An antibody at this site must cover the exposed hydrophobic side chains of β-strands, satisfy nearby backbone groups, and accommodate acidic residues that are costly to remove from water. The target is a Bacteroidota protein of the polyketide cyclase / dehydrase and lipid transport family. All structures and outcomes here are computed, not measured: each change in binding reflects how a prediction rates that variant's interface.

Target sequence: MLQLDTVIELPVSSHEVWAELTDFSKYPSWNPLITSVSGNWQVGNTVTITQNGVDSLSEVLVVKPGKELRWGGRICSGWLFDGEHYFLLTQNGDGTTTVVHGEKFTGVLVPLMEAKLMKAAKSGLMAMNEAFSKRFS

Starting antibody Fv: VH: EVQLQQSGAELVKAGASVKLSCPASGLPSYSYISHWVKQRPEQGLEWIGRINSSNGAAKFDPKFQGKATITADTSSNTAYLQLSSLTSEDTAVYYCARAYQIFLGYWGQGTTLTVSS VL: DIQMTQSSSSFSVSLGDRVTITCKATEDIFVFLAWYQQKPGSAPRLLISGAIYLETGVPSRFSGSGSGKDYTLSITSLQTEDVATYYCQQARKLPYTFGGGTKLEIK

Co-folded model of the target and the binder:
């Protein structure tokens, strides 16, 4: 298993962050990492996500308004290579929200790809974090 | 480019108050969190507190509660630190810093405060 | 409050050395760790964010590592411009706290 976590802090409430995060119709206009999101976002459903220009089917794993958004996707068979993408929101006492934005990779192929996965995931997460922060100007 | 140009050195009598300023320029439009950090001569860094300039909410280390007040003026992009009831323990360099993500990515040059008895 | 401890307050070092600076937290701080560099007479500079991510313009000879409570800053070929004091800082929980600093000195 390989897990990469990044963190940002936003100057608005977790409710406001959640509203922007889940407004998937706007992703093509601002998001450099995830350019399209479609489907019925209920836990257990399959949705379509375009990430790094690649369309994939993902399972909705967690939808907790103002707290957690998480989905999982397959590169190959799930036991060979899986990825999870997630956002964890924490409301702070001064009206700000801390967001942990991360990806987790599992499967027997992960050790062979570790350096490449670290580099690509780090770059993508940081790029989205910067663009997402700009949404709250 | 980002610049935090802190106000000049201050020499102030014990018991008085002082207000330090940190006008900023060149910051991204989403930079709303201003921090203040104290450094006594030959000592380490102490976090004083921060302000969310979008709503005016401030948070402080308990050690500075009642000593420090942090305010911001969004029209001038300036953060302020006010220190009251000054003592010799308040003699220090005071840095302002602006958040980059959650960490202190942009720093002013520091303002030296000297408290005389 | 989370306390941050840097066990060494200073190191005597030579140019070209590999230098390792440690930082220990009293609680798990996950990825909420930063390293700052402060040269004499100057403000601190953010060096590493999120425990491991080098900031723009930071030479690749610097690296960060660690997790949980234990964190390390490494310099793999010390140069004259690296002579400074280094601070760790946690941002997991208010109030934010700094380590006591580790000063590098030539010789």
């Amino acid at each position: 298993m390989l897990q990469l976590d990044t963190v940002i802090e936003l100057p608005v409430s977790s409710h406001e962050v959640w509203a922007e995060l889940t407004d998937f119709s706007k992703y093509p206009s601002w998001n450099p990492l995830i350019t399209s999101v479609s489907g019925n976002w209920q836990v257990g459903n399959t949705v379509t996500i375009t990430q790094n220009g690649v369309d994939s089917l993902s399972e909705v794993l967690v939808v907790k308004p103002g707290k957690e958004l998480r989905w999982g996707g397959r590169i190959c068979s799930g036991w060979l290579f899986d990825g999870e993408h997630y956002f964890l929101l924490t409301q702070n006492g001064d009206g700000t929200t801390t967001v942990v934005h991360g990806e987790k990779f599992t499967g027997v192929l992960v050790p062979l790809m570790e350096a490449k996965l670290m580099k690509a995931a780090k770059s993508g997460l940081m790029a989205m974090n910067e663009a997402f922060s700009k949404r709250f100007s | 480019e980002v610049q935090l140009q802190q106000s000049g050195a201050e020499l102030v009598k014990a018991g008085a108050s002082v207000k330090l300023s940190c006008p900023a320029s060149g910051l991204p439009s989403y930079s709303y969190i201003s921090h203040w950090v104290k450094q006594r001569p030959e000592q380490g860094l102490e976090w004083i507190g921060r302000i969310n300039s979008s709503n005016g909410a401030a948070k402080f280390d308990p050690k500075f509660q009642g000593k420090a007040t942090i305010t911001a003026d969004t029209s001038s992009n300036t953060a302020y630190l006010q220190l009251s009831s000054l003592t010799s323990e308040d003699t220090a360099v005071y840095y302002c810093a602006r958040a980059y993500q959650i960490f202190l990515g942009y720093w002013g040059q520091g303002t030296t405060l000297t408290v005389s008895s | 409050d989370i306390q941050m401890t840097q066990s060494s307050s200073s190191f005597s070092v030579s140019l070209g050395d590999r230098v390792t600076i440690t930082c220990k937290a009293t609680e798990d701080i996950f990825v909420f760790l930063a390293w700052y560099q402060q040269k004499p007479g100057s403000a601190p500079r953010l060096l590493i964010s999120g425990a491991i991510y080098l900031e723009t313009g930071v030479p690749s000879r610097f690296s960060g590592s660690g997790s949980g409570k234990d964190y390390t800053l490494s310099i793999t070929s010390l140069q004259t411009e690296d002579v400074a004091t280094y601070y760790c800082q946690q941002a997991r929980k208010l109030p934010y706290t700094f380590g006591g600093g580790t000063k590098l000195e030539i010789k």

Numbering runs sequentially along each chain. Each candidate is made from, and compared with, the best design so far, called the parent sequence.

## Candidate 1: heavy-chain Asn52

Heavy-chain p.Asn52Asp changes a CDR-H2 residue that hydrogen-bonds to the backbone of target Pro11 and rests against Thr96. The candidate scores far below the parent sequence and is dropped. No reliable binding pose emerges. Aspartate probably suffers because it cannot donate a hydrogen bond and brings negative charge near target Asp94.

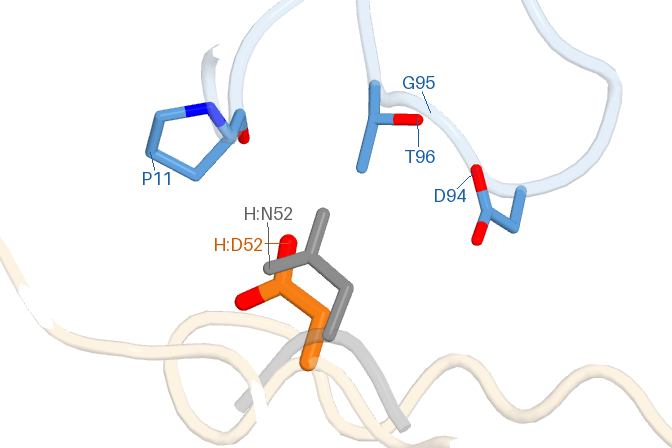
Heavy-chain p.Asn52Asp is overlaid on the parent pose, with the old side chain gray, the new one orange, and target Pro11, Asp94 and Thr96 blue. Each close-up shows one of several predicted models, with close polar atoms joined by dashes; the text goes by what most predictions agree on, which may be fewer bonds.

## Candidate 2: heavy-chain Asn52 and light-chain Tyr53

Heavy-chain p.Asn52Asp + light-chain p.Tyr53Asp repeats that substitution and also replaces a tyrosine that touches target Leu4, Thr6 and Lys122 and hydrogen-bonds to the Asp5 backbone. This pair also scores far below the parent sequence and is discarded. Its placement is uncertain, and because the heavy-chain substitution is already damaging alone, the tyrosine's contribution cannot be judged.

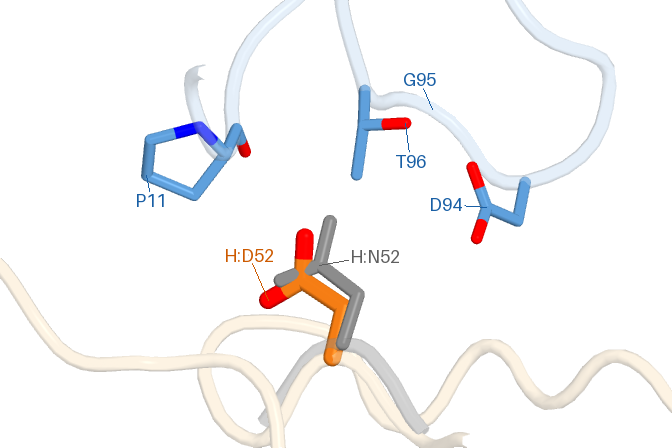
Heavy-chain p.Asn52Asp is overlaid on the parent pose beside target Pro11, Asp94 and Thr96.

## Candidate 3: light-chain Ile52

Light-chain p.Ile52Arg alters a CDR-L2 residue with no consistent target contact. It scores level with the parent sequence, so isoleucine stays. Arginine hydrogen-bonds to the backbone of target Gln3, but some packing against Thr6 and Val7 disappears elsewhere, possibly cancelling the gain.

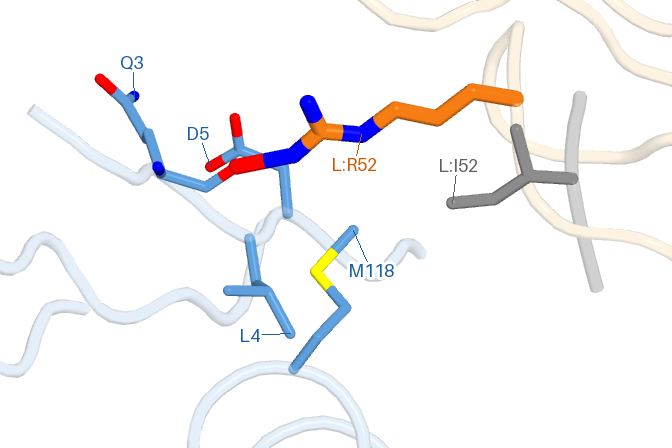
Light-chain p.Ile52Arg is shown with target Gln3, Leu4, Asp5 and Met118.

## Candidate 4: heavy-chain Asn52 and light-chain Phe30

Heavy-chain p.Asn52Leu + light-chain p.Phe30Tyr replaces the asparagine beside target Pro11 and Thr96, along with a ring lying against target Asp5 and Val100. Scoring below the parent sequence, the pair is set aside. The model cannot place it reliably. Leucine, like aspartate, lacks asparagine's hydrogen-bond donor, although the added tyrosine hydroxyl could also be responsible.

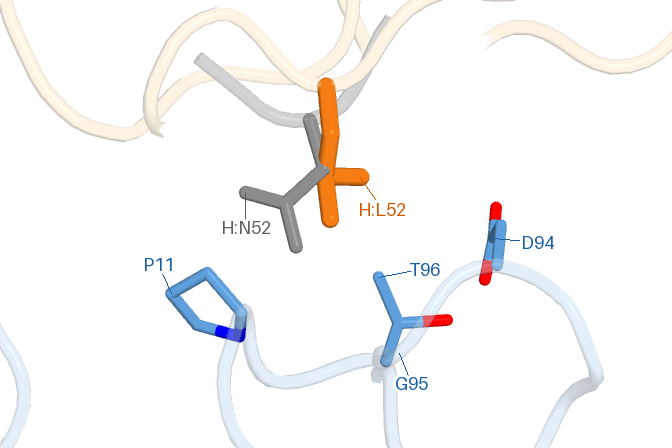
Heavy-chain p.Asn52Leu appears with target Pro11, Asp94 and Thr96.

## Candidate 5: heavy-chain Tyr30

In CDR-H1, heavy-chain p.Tyr30Leu removes a tyrosine that hydrogen-bonds to target Glu130 and leans on Ser133 and Lys134. The result scores below the parent sequence and is not kept. There is no dependable pose, but leucine plausibly lacks the reach and the hydroxyl to engage this polar helix end.

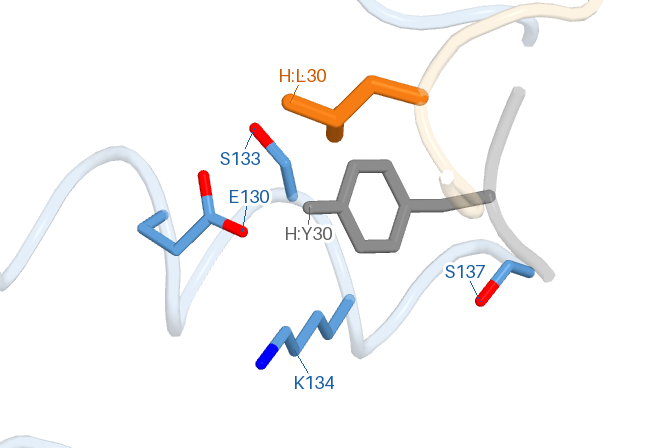
Heavy-chain p.Tyr30Leu is shown with target Glu130, Ser133 and Lys134.

## Candidate 6: heavy-chain Phe103

Heavy-chain p.Phe103Trp enlarges a CDR-H3 ring that sits against target Val7. It scores far below the parent sequence, and phenylalanine remains. The new contacts are unresolved; the larger indole may not fit between the strand and the neighbouring antibody loops.

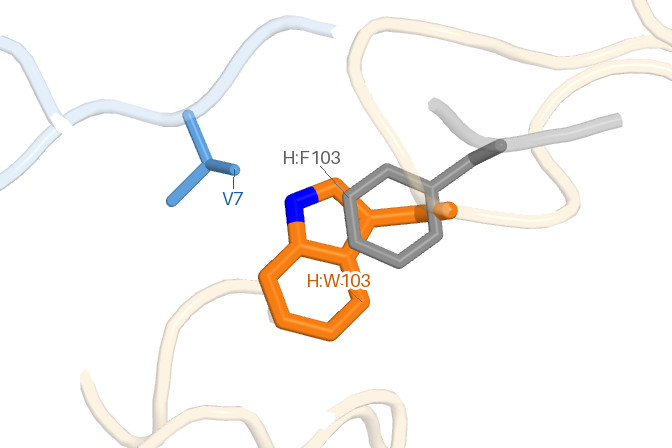
Heavy-chain p.Phe103Trp is drawn beside target Val7.

## Candidate 7: light-chain Phe32

Light-chain p.Phe32Ile replaces the CDR-L1 ring covering target Val7, Thr98 and Val100. This candidate scores below the parent sequence and is dropped. It yields no trustworthy pose. Isoleucine is still hydrophobic, but its shorter, branched shape probably covers this strand surface less well.

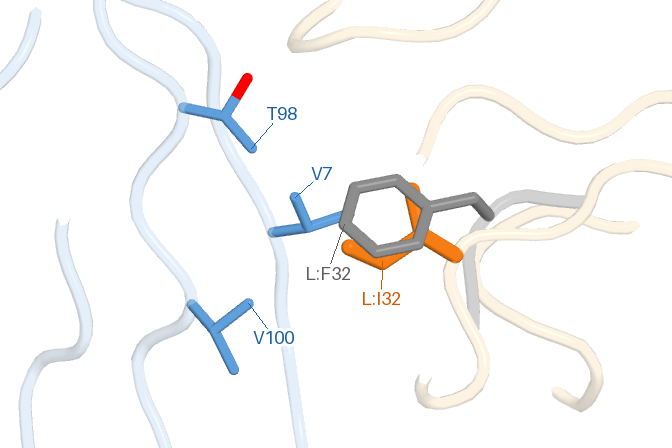
Light-chain p.Phe32Ile appears with target Val7, Thr98 and Val100.

## Candidate 8: heavy-chain Tyr100

Heavy-chain p.Tyr100Arg changes a CDR-H3 tyrosine that only grazes target Glu130. It scores above the parent sequence and is carried forward. Arginine makes no consistent contact here, while light-chain Tyr53 gains target Met126 and light-chain Val31 loses target Val7. These contacts do not clearly explain the improvement, though positive charge near Glu130 may help.

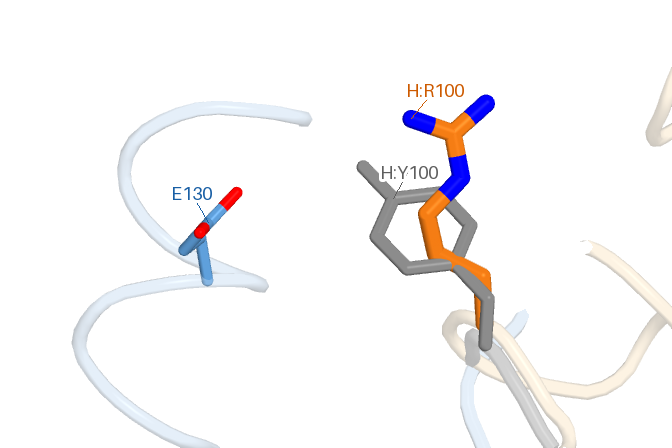
Heavy-chain p.Tyr100Arg is drawn with target Glu130.

## Candidate 9: heavy-chain Ile102

Heavy-chain p.Ile102Phe puts a ring where isoleucine lies along target Val7, Ile8 and Glu9. The candidate scores far below the parent sequence and is rejected. No reliable complex is predicted. As at heavy-chain position 103, extra bulk may crowd the strand.

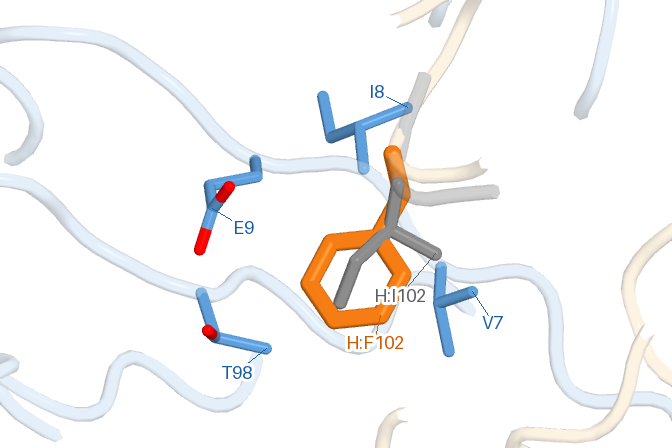
Heavy-chain p.Ile102Phe is shown with target Val7, Ile8, Glu9 and Thr98.

## Candidate 10: heavy-chain Ser29

Heavy-chain p.Ser29Asn lengthens a CDR-H1 residue that hydrogen-bonds to target Ser137. It scores about even with the parent sequence and is not adopted. Asparagine touches Ser137 without the hydrogen bond, suggesting that this bond contributes little.

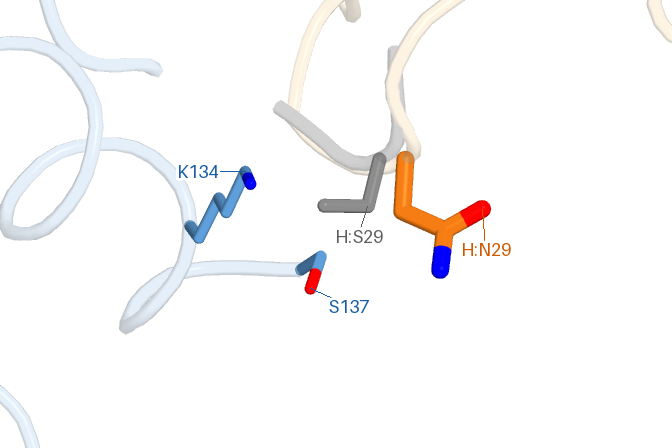
Heavy-chain p.Ser29Asn appears with target Lys134 and Ser137.

## Candidate 11: heavy-chain Ser29 and Ala57

Heavy-chain p.Ser29Pro + p.Ala57Val changes the same serine and a CDR-H2 alanine touching target Asp94. Together they score above the parent sequence, and both are kept. Proline rests against target Ser137, and valine maintains the Asp94 contact. Proline may stiffen its loop and valine may fill more space, but neither can be credited separately.

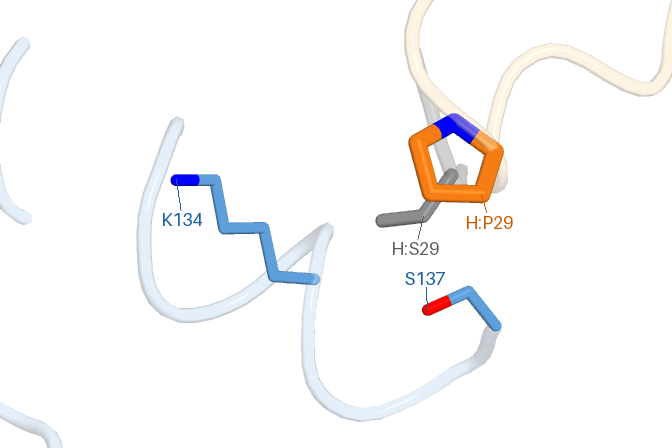
Heavy-chain p.Ser29Pro is shown with target Lys134 and Ser137.

## Candidate 12: heavy-chain Ile102

Heavy-chain p.Ile102His introduces a polar ring where isoleucine now contacts target Val7 and Glu9. It scores below the parent sequence, so isoleucine stays. Histidine touches target Val7 and Ile8 and even hydrogen-bonds to Glu9. Taken with the phenylalanine result, this suggests that a compact aliphatic shape matters more than an added polar contact.

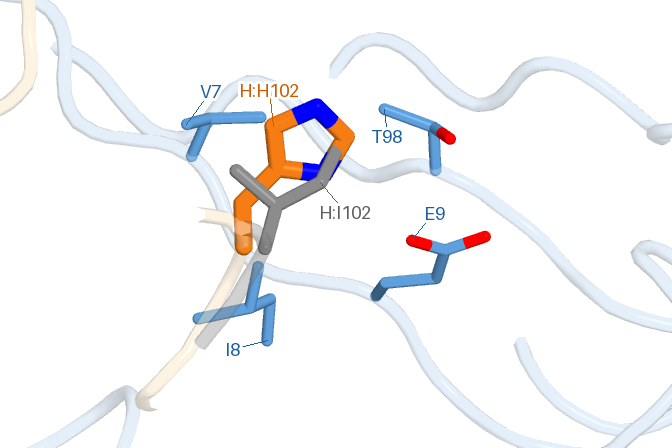
Heavy-chain p.Ile102His is drawn with target Val7, Ile8, Glu9 and Thr98.

## Candidate 13: heavy-chain Asn55

Heavy-chain p.Asn55Asp alters a CDR-H2 residue that hydrogen-bonds to the backbone of target Asp94. Scoring far below the parent sequence, it is discarded. The pose is uncertain, but the likely problem echoes heavy-chain position 52: a donor becomes a negative charge beside an acidic loop.

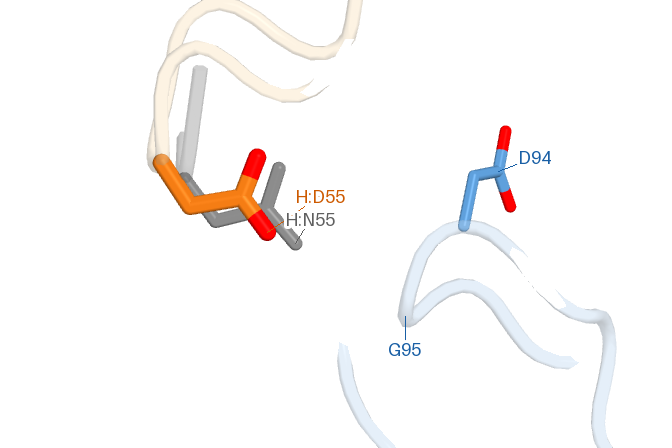
Heavy-chain p.Asn55Asp is overlaid on the parent pose beside target Asp94 and Gly95.

## Candidate 14: heavy-chain Ser54

Heavy-chain p.Ser54Tyr replaces a serine that hydrogen-bonds to the backbone of target Pro11. It scores on a par with the parent sequence and is not retained. Tyrosine lies against target Pro11 and Val12, and heavy-chain Tyr32 gains a hydrogen bond to the target Phe136 backbone. These additions may simply offset the lost serine bond.

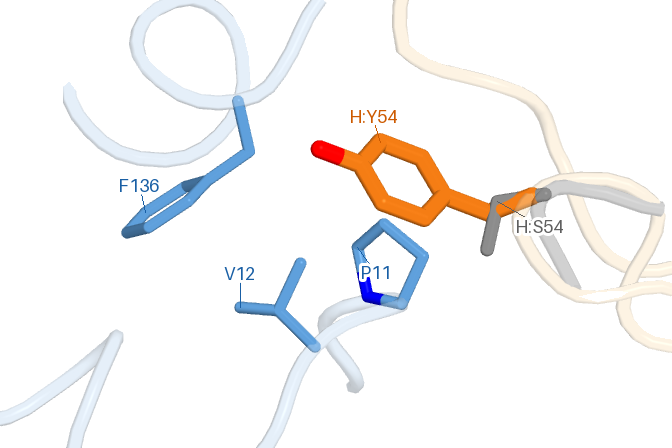
Heavy-chain p.Ser54Tyr appears with target Pro11, Val12 and Phe136.

## Candidate 15: heavy-chain Ser31

Heavy-chain p.Ser31Arg extends a CDR-H1 residue that has no regular target contact. It scores far above the parent sequence and is kept. Arginine forms a salt bridge with target Glu16, hydrogen-bonds to the Phe136 backbone, and lies against Val12, Phe136 and Ser137. Heavy-chain Pro28 and Ile33 gain contacts, while heavy-chain Tyr30 and Tyr32 lose some. The gain probably comes from a side chain long enough to pack across this surface and reach a complementary charge.

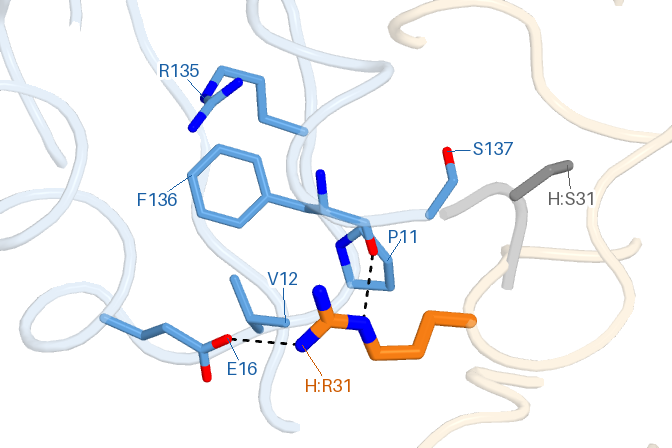
Heavy-chain p.Ser31Arg is shown with the old binder overlaid on the new pose, beside target Val12, Glu16, Phe136 and Ser137.

## The resulting design

The best design carries heavy-chain p.Ser29Pro + p.Ser31Arg + p.Ala57Val + p.Tyr100Arg, with the light chain unchanged. It scores far above the starting antibody, and its interface is predicted with confidence.

Final sequence: VH: EVQLQQSGAELVKAGASVKLSCPASGLPPYRYISHWVKQRPEQGLEWIGRINSSNGVAKFDPKFQGKATITADTSSNTAYLQLSSLTSEDTAVYYCARARQIFLGYWGQGTTLTVSS VL: DIQMTQSSSSFSVSLGDRVTITCKATEDIFVFLAWYQQKPGSAPRLLISGAIYLETGVPSRFSGSGSGKDYTLSITSLQTEDVATYYCQQARKLPYTFGGGTKLEIK

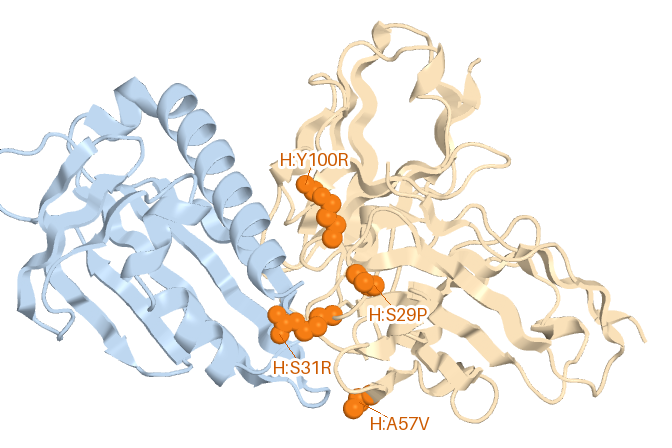
The whole final complex shows the target in pale blue, the binder in pale orange, and the substituted side chains as orange spheres.

## What the predictions favor

The predictions favor a closely fitted hydrophobic centre around target Val7, formed by heavy-chain Ile102 and Phe103 and light-chain Phe32. Position 102 appears to suit a branched aliphatic side chain, and the other two a phenyl ring.

Around that centre, they favor positive charges and hydrogen-bond donors. In the final model, heavy-chain Arg31 pairs with target Glu16, heavy-chain Arg50 with target Glu9 and Asp94, and heavy-chain Arg100 now with target Glu130. Heavy-chain Asn52 and Asn55 hydrogen-bond to the target Asp94 backbone and appear best left as neutral amides. Heavy-chain positions 29 and 54 and light-chain position 52 are more tolerant.

For predicted binding, the changes to avoid are aspartate beside the target Asp94 loop, rings at heavy-chain position 102, a larger ring at 103, and aliphatic replacement of light-chain Phe32 or, at least in the starting context, heavy-chain Tyr30.